A tryptophan in the N-terminal loop is the landmark of this site, which combines that loop with one face of a helix. The target is an AP2-like DNA-binding integrase family protein from an unclassified Kribbella, possibly a single domain of it, and the binder is an antibody Fv. All structures and binding effects here are computed, and none has been measured.

Target sequence: MSRPHLPIGTWGNVRSRAERKDAEGKVVSWRASAYFRDHDGHTREVTASAKTKGAAEHRLLTKLRDRAKITQYS

Starting design: VH: QVQLVQSGAEVKKPGSSVKVSCKASGGTFKTYGISWVRQAPGQGLEWMGGILPIIDIANYAQKFQGRVTITADESTSTAYMELSSLRSEDTAVYYCARSMGEYSMSGGFGIWGQGTMVTVSS VL: DIQMTQSPSTLSASVGDRVTITCRASQSIYDDLAWYQQKPGKAPKLLIYKASSLQSGVPSRFSGSGSGTEFTLTISSLQPDDFATYYCQQSMVQVLTFGGGTKVEIK

The two are predicted to dock like this:
């Protein structure tokens, strides 16, 4: 999938997937990801992992928000 | 059963401001995006902006940048939209709507408020 | 902002007709498209999300298709309840946009 065309300092849609399963097939780690367009014009993938889908997504949003603040000042 | 209940109709003079509320009940508030959409008489839908309360980030359509402020109060599960420097062209029904998915503004708006008529006239 | 163009703007049809409404995006929005139905005096109602997923409680005569820049909403056999205005909406970027709408009228 080609990277989305995003405004600088913004991110696209958050996606999540099962990352790891235990021996019984239970999901024990989730990975959330989104593309972010940095100040230099490059679009990069940002990820976060956690034990639940919601926790991974929340952790990712925190990373994206913090990255947007840094981009604002550079 | 998540519901969005908006404040009542308003009549405003040109140059003034209006602040419309949108109270969510029956579910988690802070992880869902709340958008504001307006519709002038006989016209189409116009997205004004939205907020994701959990990270306290609002985004606005370029047309409204500088005139609209969207906020959320987690303690009351209420979102607000304030539109300033009102003109007659701002006469419309103003809706709030909630995204289907958590942690995103995407996935379509599955839940809508009843709408708030704002009339701007001299 | 991403421009969304709907066609036709107005459509006349009879009960039982197959109706197709088209929505075009000014850039690829992948499958981040929703369709809404609106009747006069009412809030819009979500019909389709993610281009082709049917919202709960929406009749199966409604279907959505497309990806990238071209999307369609199809009503396989128009019913009296379906005379309304239909809107598409993209949500690929943080600034969302609606199409201009398609009014479906009785012929």
């Amino acid at each position: 999938m080609s990277r989305p065309h995003l405004p600088i300092g913004t991110w696209g849609n958050v996606r999540s997937r099962a990352e790891r399963k235990d021996a019984e097939g239970k999901v024990v780690s989730w990975r959330a990801s989104a593309y972010f367009r940095d100040h230099d014009g490059h679009t990069r993938e940002v990820t976060a992992s956690a034990k639940t889908k919601g926790a991974a997504e929340h952790r990712l949003l925190t990373k994206l928000r913090d990255r947007a603040k840094i981009t604002q000042y550079s | 059963q998540v519901q969005l209940v908006q404040s009542g109709a308003e009549v405003k003079k040109p140059g003034s401001s209006v602040k419309v509320s949108c109270k969510a009940s029956g579910g988690t508030f802070k992880t869902y995006g709340i958008s504001w959409v307006r519709q002038a008489p006989g016209q189409g839908l116009e997205w004004m902006g939205g907020i994701l309360p959990i990270i306290d980030i609002a985004n606005y359509a370029q047309k409204f940048q500088g005139r609209v402020t969207i906020t959320a109060d987690e303690s009351t599960s209420t979102a607000y939209m304030e539109l300033s420097s009102l003109r007659s062209e701002d006469t419309a029904v103003y809706y709030c709507a909630r995204s289907m998915g958590e942690y995103s503004m995407s996935g379509g708006f599955g839940i809508w408020g009843q709408g708030t008529m704002v009339t701007v006239s001299s | 902002d991403i421009q969304m163009t709907q066609s036709p703007s107005t459509l006349s049809a009879s009960v039982g007709d197959r109706v197709t409404i088209t929505c075009r995006a000014s850039q690829s929005i992948y499958d981040d498209l929703a369709w809404y139905q609106q009747k006069p005096g009412k809030a819009p109602k979500l019909l389709i999300y993610k281009a082709s997923s049917l919202q709960s409680g929406v009749p199966s005569r409604f279907s959505g298709s497309g990806s990238g820049t071209e999307f369609t909403l199809t009503i396989s056999s128009l019913q009296p309840d379906d005379f309304a205005t239909y809107y598409c909406q993209q949500s690929m970027v943080q600034v969302l946009t609606f199409g201009g709408g398609t009014k479906v009228e009785i012929k």

Numbering is sequential along each chain. Binder residues are marked VH or VL, and unmarked ones belong to the target. At the outset, VH covers Trp11 and the helix from Gly54 to Arg65, VL follows the loop from Met1, and both chains hydrogen-bond to Asn13.

## Round 1: VH Ile54Thr

The VH Ile54Thr variant is expected to bind far more weakly than the running best, the starting design. In CDR-H2, the isoleucine rests against His58 on the helix. Threonine keeps the branching but is smaller and more polar, and the model finds no reliable pose, suggesting that this nonpolar contact matters.

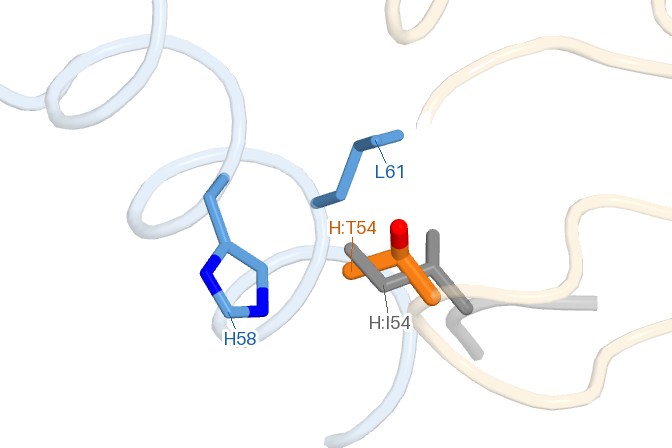
VH Ile54Thr near His58 and Leu61, with the old side chain gray, the new one orange and target residues blue. Here and below, any dashes link polar atoms that lie close in one sampled model; the discussion ignores those that don't recur across predictions.

## Round 2: VH Tyr103Trp

With VH Tyr103Trp introduced, predicted affinity falls sharply. This CDR-H3 tyrosine lies along Gly54, Glu57, His58 and Leu61. The variant cannot be placed with confidence, perhaps because the broad, rigid indole fits poorly against the helix.

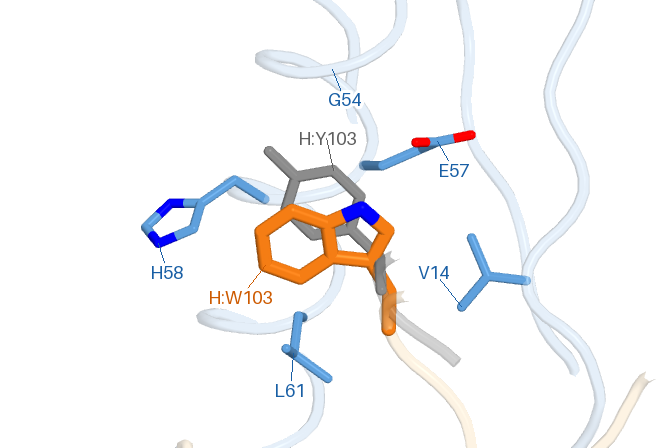
VH Tyr103Trp with Val14, Gly54, Glu57, His58 and Leu61.

## Round 3: VH Ile55Leu

Per the model, VH Ile55Leu probably leaves recognition of the target intact. The CDR-H2 isoleucine touches Trp11, Leu61 and Arg65, whereas leucine packs only on Leu61 and hydrogen-bonds to Arg65 through its own backbone. VH Ile57 picks up Trp11, and VH Leu52 loses Leu61. These exchanges appear to cancel, and isoleucine stays.

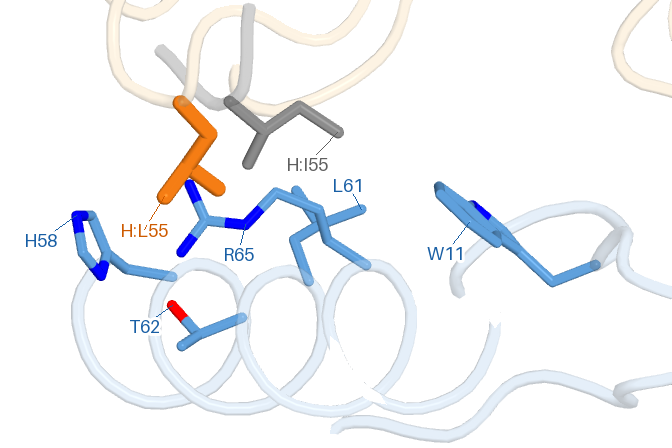
VH Ile55Leu among Trp11, His58, Leu61, Thr62 and Arg65.

## Round 4: VH Tyr103Gly

VH Tyr103Gly yields a binder predicted to grip the target far less firmly than the running best. Glycine removes the entire side chain that spans Gly54 to Leu61 and may also loosen CDR-H3. No dependable pose emerges.

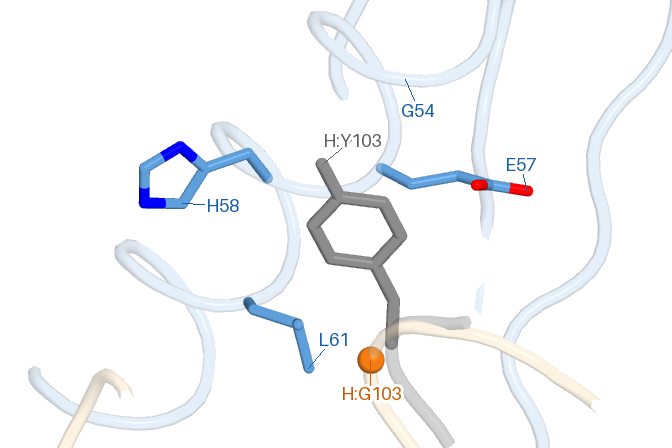
VH Tyr103Gly, overlaid on the earlier design's pose, with Gly54, Glu57, His58 and Leu61.

## Round 5: VH Ile54Thr and VL Met92Ser

Carrying VH Ile54Thr and VL Met92Ser, the binder is expected to attach much less firmly. Small polar side chains replace those that meet His58 and Pro4, respectively, and the binding mode becomes uncertain. Since the threonine is very damaging alone, we cannot judge the serine.

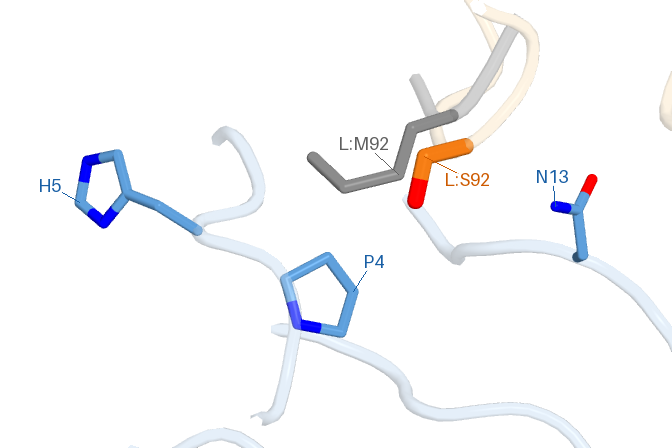
VL Met92Ser near Pro4, His5 and Asn13.

## Round 6: VH Tyr103Ser

The VH Tyr103Ser variant is predicted to show far weaker binding than the running best. Serine retains a hydroxyl but has little of tyrosine's reach along the helix, and the complex again lacks a convincing pose. Together with glycine, this suggests that the position needs a long side chain.

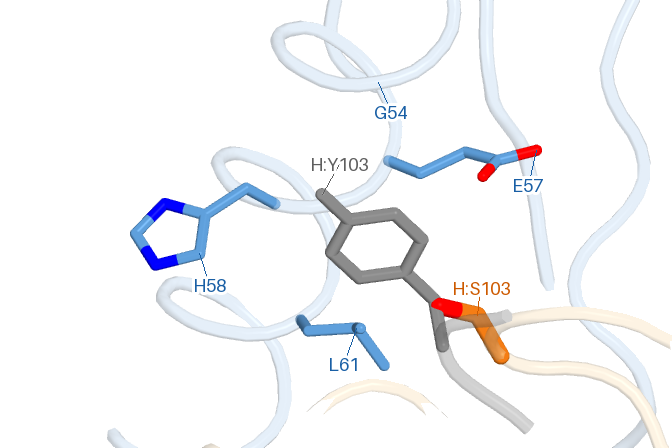
VH Tyr103Ser facing Gly54, Glu57, His58 and Leu61.

## Round 7: VH Ile54His

With VH Ile54His introduced, computed affinity drops steeply. An imidazole could in principle stack on His58, where the isoleucine sits, but no trustworthy arrangement appears. Both polar replacements fare badly, so I infer a preference for an aliphatic surface here.

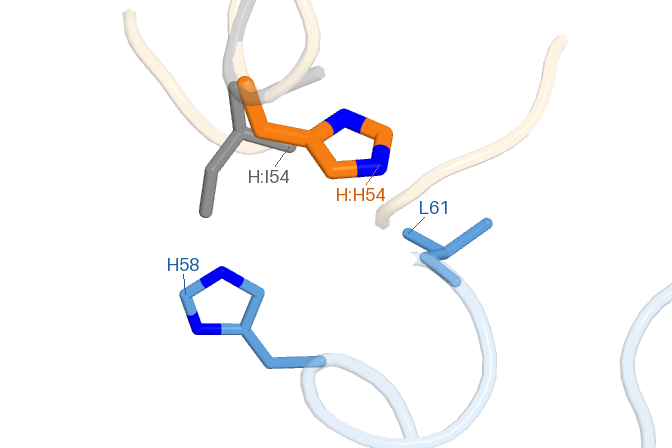
VH Ile54His, superposed on the earlier design's pose, beside His58 and Leu61.

## Round 8: VL Met92Val

Per the model, VL Met92Val probably impairs recognition of the target. The CDR-L3 methionine reaches Pro4, while the shorter valine makes no lasting contact. VL Gln27 also loses His5, and VL Gln94 lets go of Thr10 and the Trp11 backbone. Methionine may therefore help seat this whole stretch of the target, and it stays.

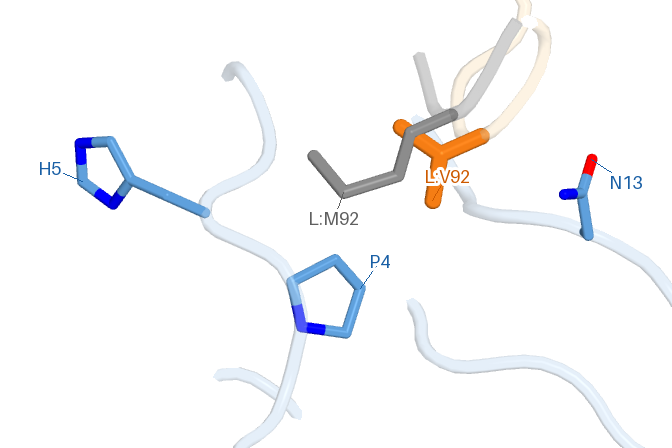
VL Met92Val with Pro4, His5 and Asn13.

## Round 9: VL Tyr30His

VL Tyr30His yields a binder predicted to grip the target more firmly than the running best, which it replaces. The smaller ring keeps the CDR-L1 packing on Met1 and Pro4 but gives up tyrosine's hydrogen bonds to the backbone of Ser2 and Arg3. VH Ile55 also loses touch with Arg65. These contacts do not explain the gain.

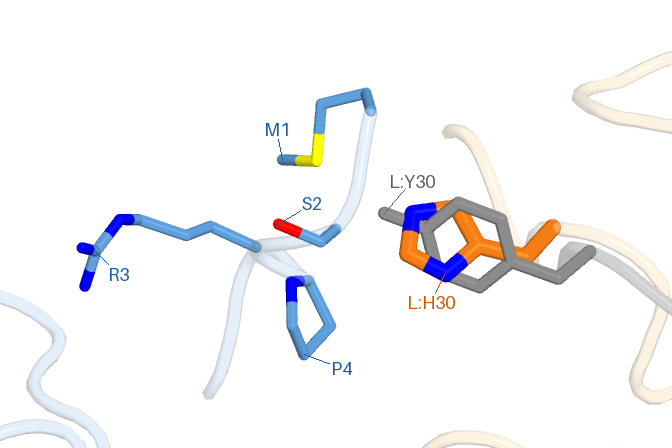
VL Tyr30His beside Met1, Ser2, Arg3 and Pro4.

## Round 10: VH Ile54Thr and VH Ile57Met

Carrying VH Ile54Thr and VH Ile57Met, the binder is predicted to attach far less firmly than the running best. The isoleucines contact His58 and Arg65, respectively, and without them the pose is unresolved. The threonine could account for this, leaving methionine's own effect unknown.

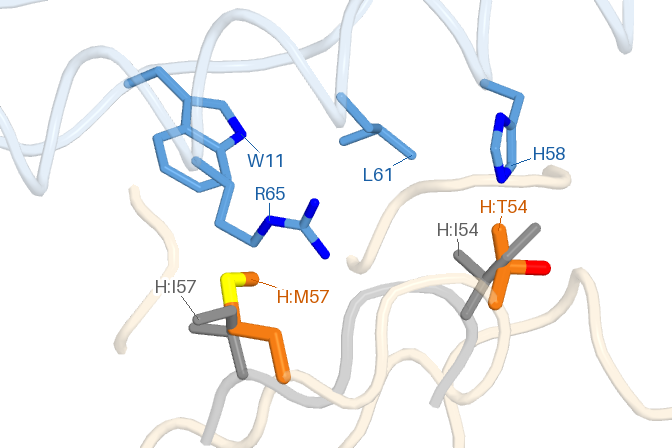
VH Ile54Thr and VH Ile57Met with Trp11, His58, Leu61 and Arg65.

## Round 11: VH Ser104Arg

The VH Ser104Arg variant is expected to bind on par with the running best. This CDR-H3 serine only grazes Asn13. Arginine packs on Val14, hydrogen-bonds to its backbone and forms a salt bridge with Glu57. Elsewhere, VH Ile55 regains Arg65, and VL Gln27 loses a hydrogen bond to the His5 backbone. The cost of ordering and desolvating arginine may offset its new contacts, and serine is retained.

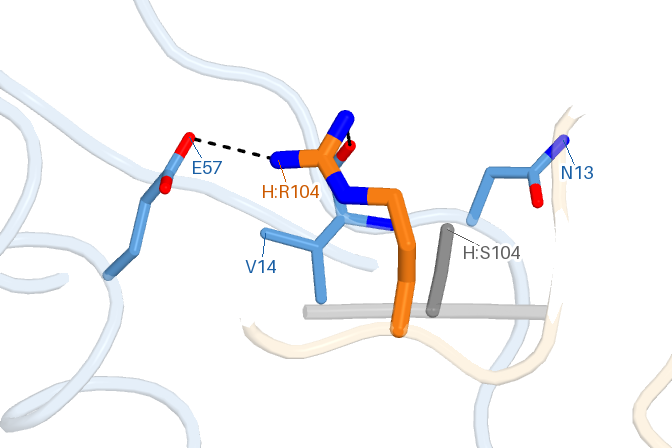
VH Ser104Arg near Asn13, Val14 and Glu57.

## Round 12: VH Ile57Val

With VH Ile57Val introduced, predicted affinity rises, and this becomes the running best. Valine still packs against Arg65, and the backbone of nearby VH Ile55 gains a hydrogen bond to that arginine. Trimming a methyl group may let CDR-H2 settle more comfortably against the helix.

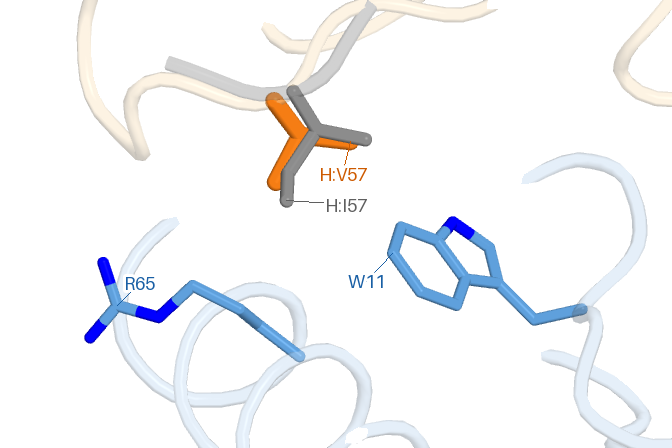
VH Ile57Val with Trp11 and Arg65.

## Round 13: VH Ile55Trp

Per the model, VH Ile55Trp probably impairs recognition severely. The isoleucine nestles among Trp11, Leu61 and Arg65, with its backbone bonded to the last, while the tryptophan variant has no credible pose. Given that leucine is tolerated, the space seems to suit a medium aliphatic side chain but not an indole.

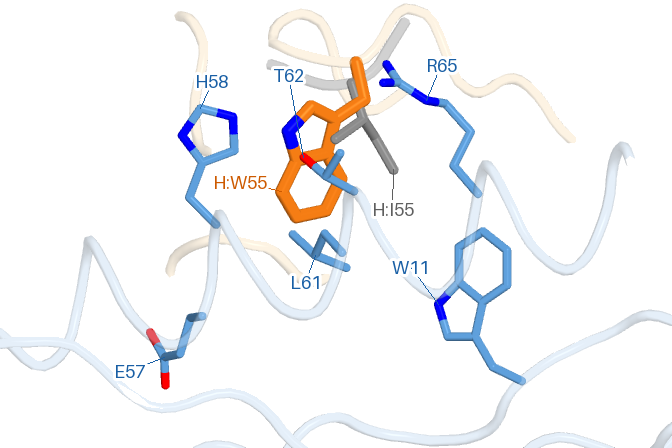
VH Ile55Trp, placed on the earlier design's pose, among Trp11, Glu57, His58, Leu61, Thr62 and Arg65.

## Round 14: VH Tyr103Arg and VL Ser91Arg

Together, VH Tyr103Arg and VL Ser91Arg yield a binder expected to grip more firmly than the running best, and both are carried forward. VH Arg103 keeps the packing on Gly54, Glu57 and Leu61, loses His58 and adds a salt bridge to Glu57. VL Arg91, in CDR-L3, holds Asn13 through its own backbone, as serine does.

Around them, VH Val57 gains Trp11, and VH Met105 packs on Gly12 and makes a backbone hydrogen bond to Asn13, while VH Ser106 loses its bond there. A long, slender, positive side chain plausibly suits the helix, but neither substitution is tested alone, so the credit belongs to the pair.

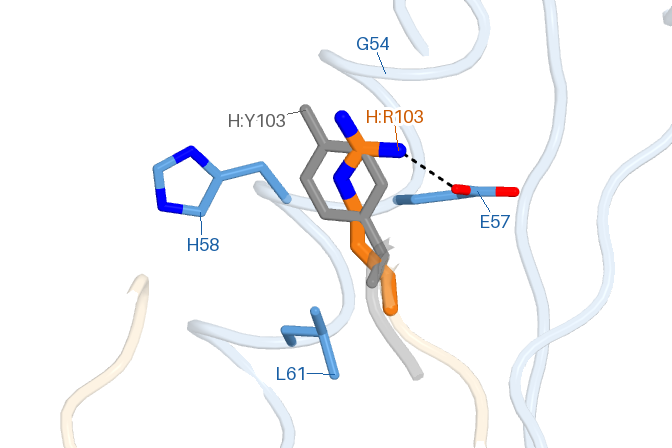
VH Tyr103Arg against Gly54, Glu57, His58 and Leu61.

## Round 15: VL Gln94Asp

Carrying VL Gln94Asp, the binder is predicted to attach much less firmly. The CDR-L3 glutamine lies against Thr10 and hydrogen-bonds to the Trp11 backbone. Aspartate is shorter, charged and has no side-chain donor, any of which might explain why no clear pose remains.

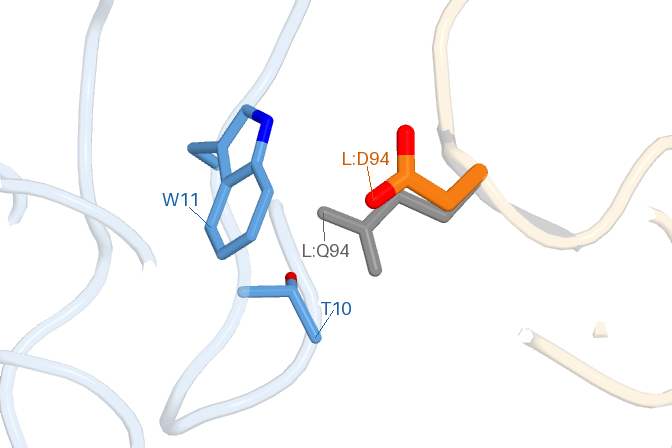
VL Gln94Asp, mapped onto the earlier design's pose, near Thr10 and Trp11.

## Round 16: VH Ser104Leu

The VH Ser104Leu variant is predicted to bind far more weakly than the running best. The serine now hydrogen-bonds to Asn13, whereas leucine finds no stable partner. VH Val57 loses Trp11, VH Arg103 trades Gly54 for Val14, and VH Met105 loses its bond to Asn13, although VH Ile55 recovers its packing on Arg65. Arginine is tolerated in an earlier background, so polarity may matter more than size.

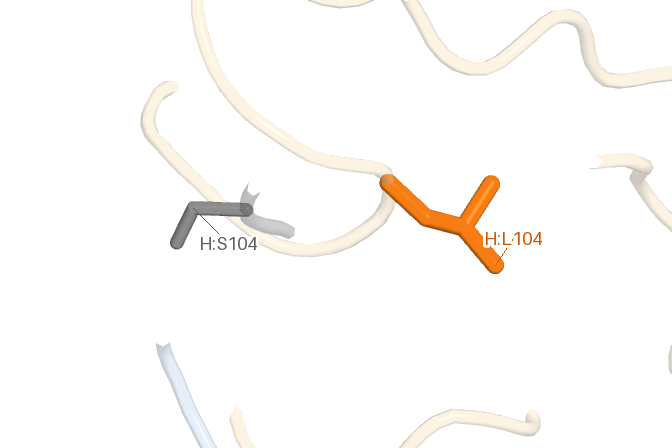
VH Ser104Leu, with the old binder superposed on the new pose and no target residue close enough to draw.

## What the target asks of a binder

The best design overall comes from round 14 and carries VH Ile57Val, VH Tyr103Arg, VL Tyr30His and VL Ser91Arg. It is predicted to bind far better than the start, with a confidently modelled interface.

Final design: VH: QVQLVQSGAEVKKPGSSVKVSCKASGGTFKTYGISWVRQAPGQGLEWMGGILPIIDVANYAQKFQGRVTITADESTSTAYMELSSLRSEDTAVYYCARSMGERSMSGGFGIWGQGTMVTVSS VL: DIQMTQSPSTLSASVGDRVTITCRASQSIHDDLAWYQQKPGKAPKLLIYKASSLQSGVPSRFSGSGSGTEFTLTISSLQPDDFATYYCQQRMVQVLTFGGGTKVEIK

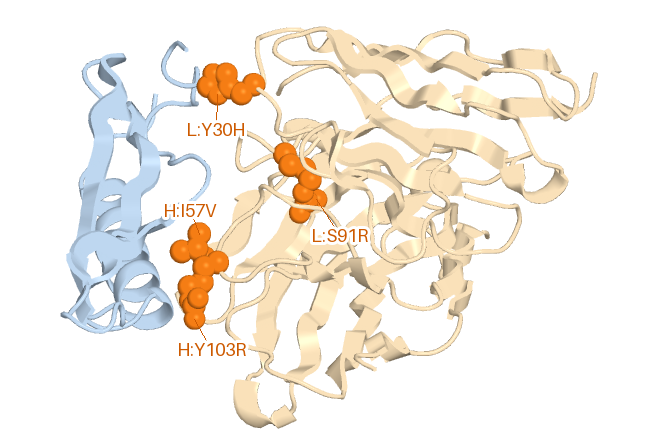
The final complex, with the target pale blue, the binder pale orange and side chains that differ from the start as orange spheres.

Along the helix and Trp11, the predictions favor modest aliphatic side chains: VH Ile54 on His58, isoleucine or leucine at VH 55 on Leu61, and VH Val57 against Trp11 and Arg65. VH 103 needs reach, from tyrosine or, alongside VL Arg91, from an arginine that pairs with Glu57.

Along the loop, they favor VL His30 and VL Met92 on Pro4, a neutral VL Gln94 at the Trp11 backbone, and a polar residue at VH 104. Asn13 draws hydrogen bonds from VH Ser104, VL Asp32 and the backbones of VH Met105, VH Ser106 and VL Arg91.

They disfavor polar residues at VH 54, tryptophan at VH 55 or 103, tiny residues at VH 103, leucine at VH 104, valine at VL 92 and aspartate at VL 94.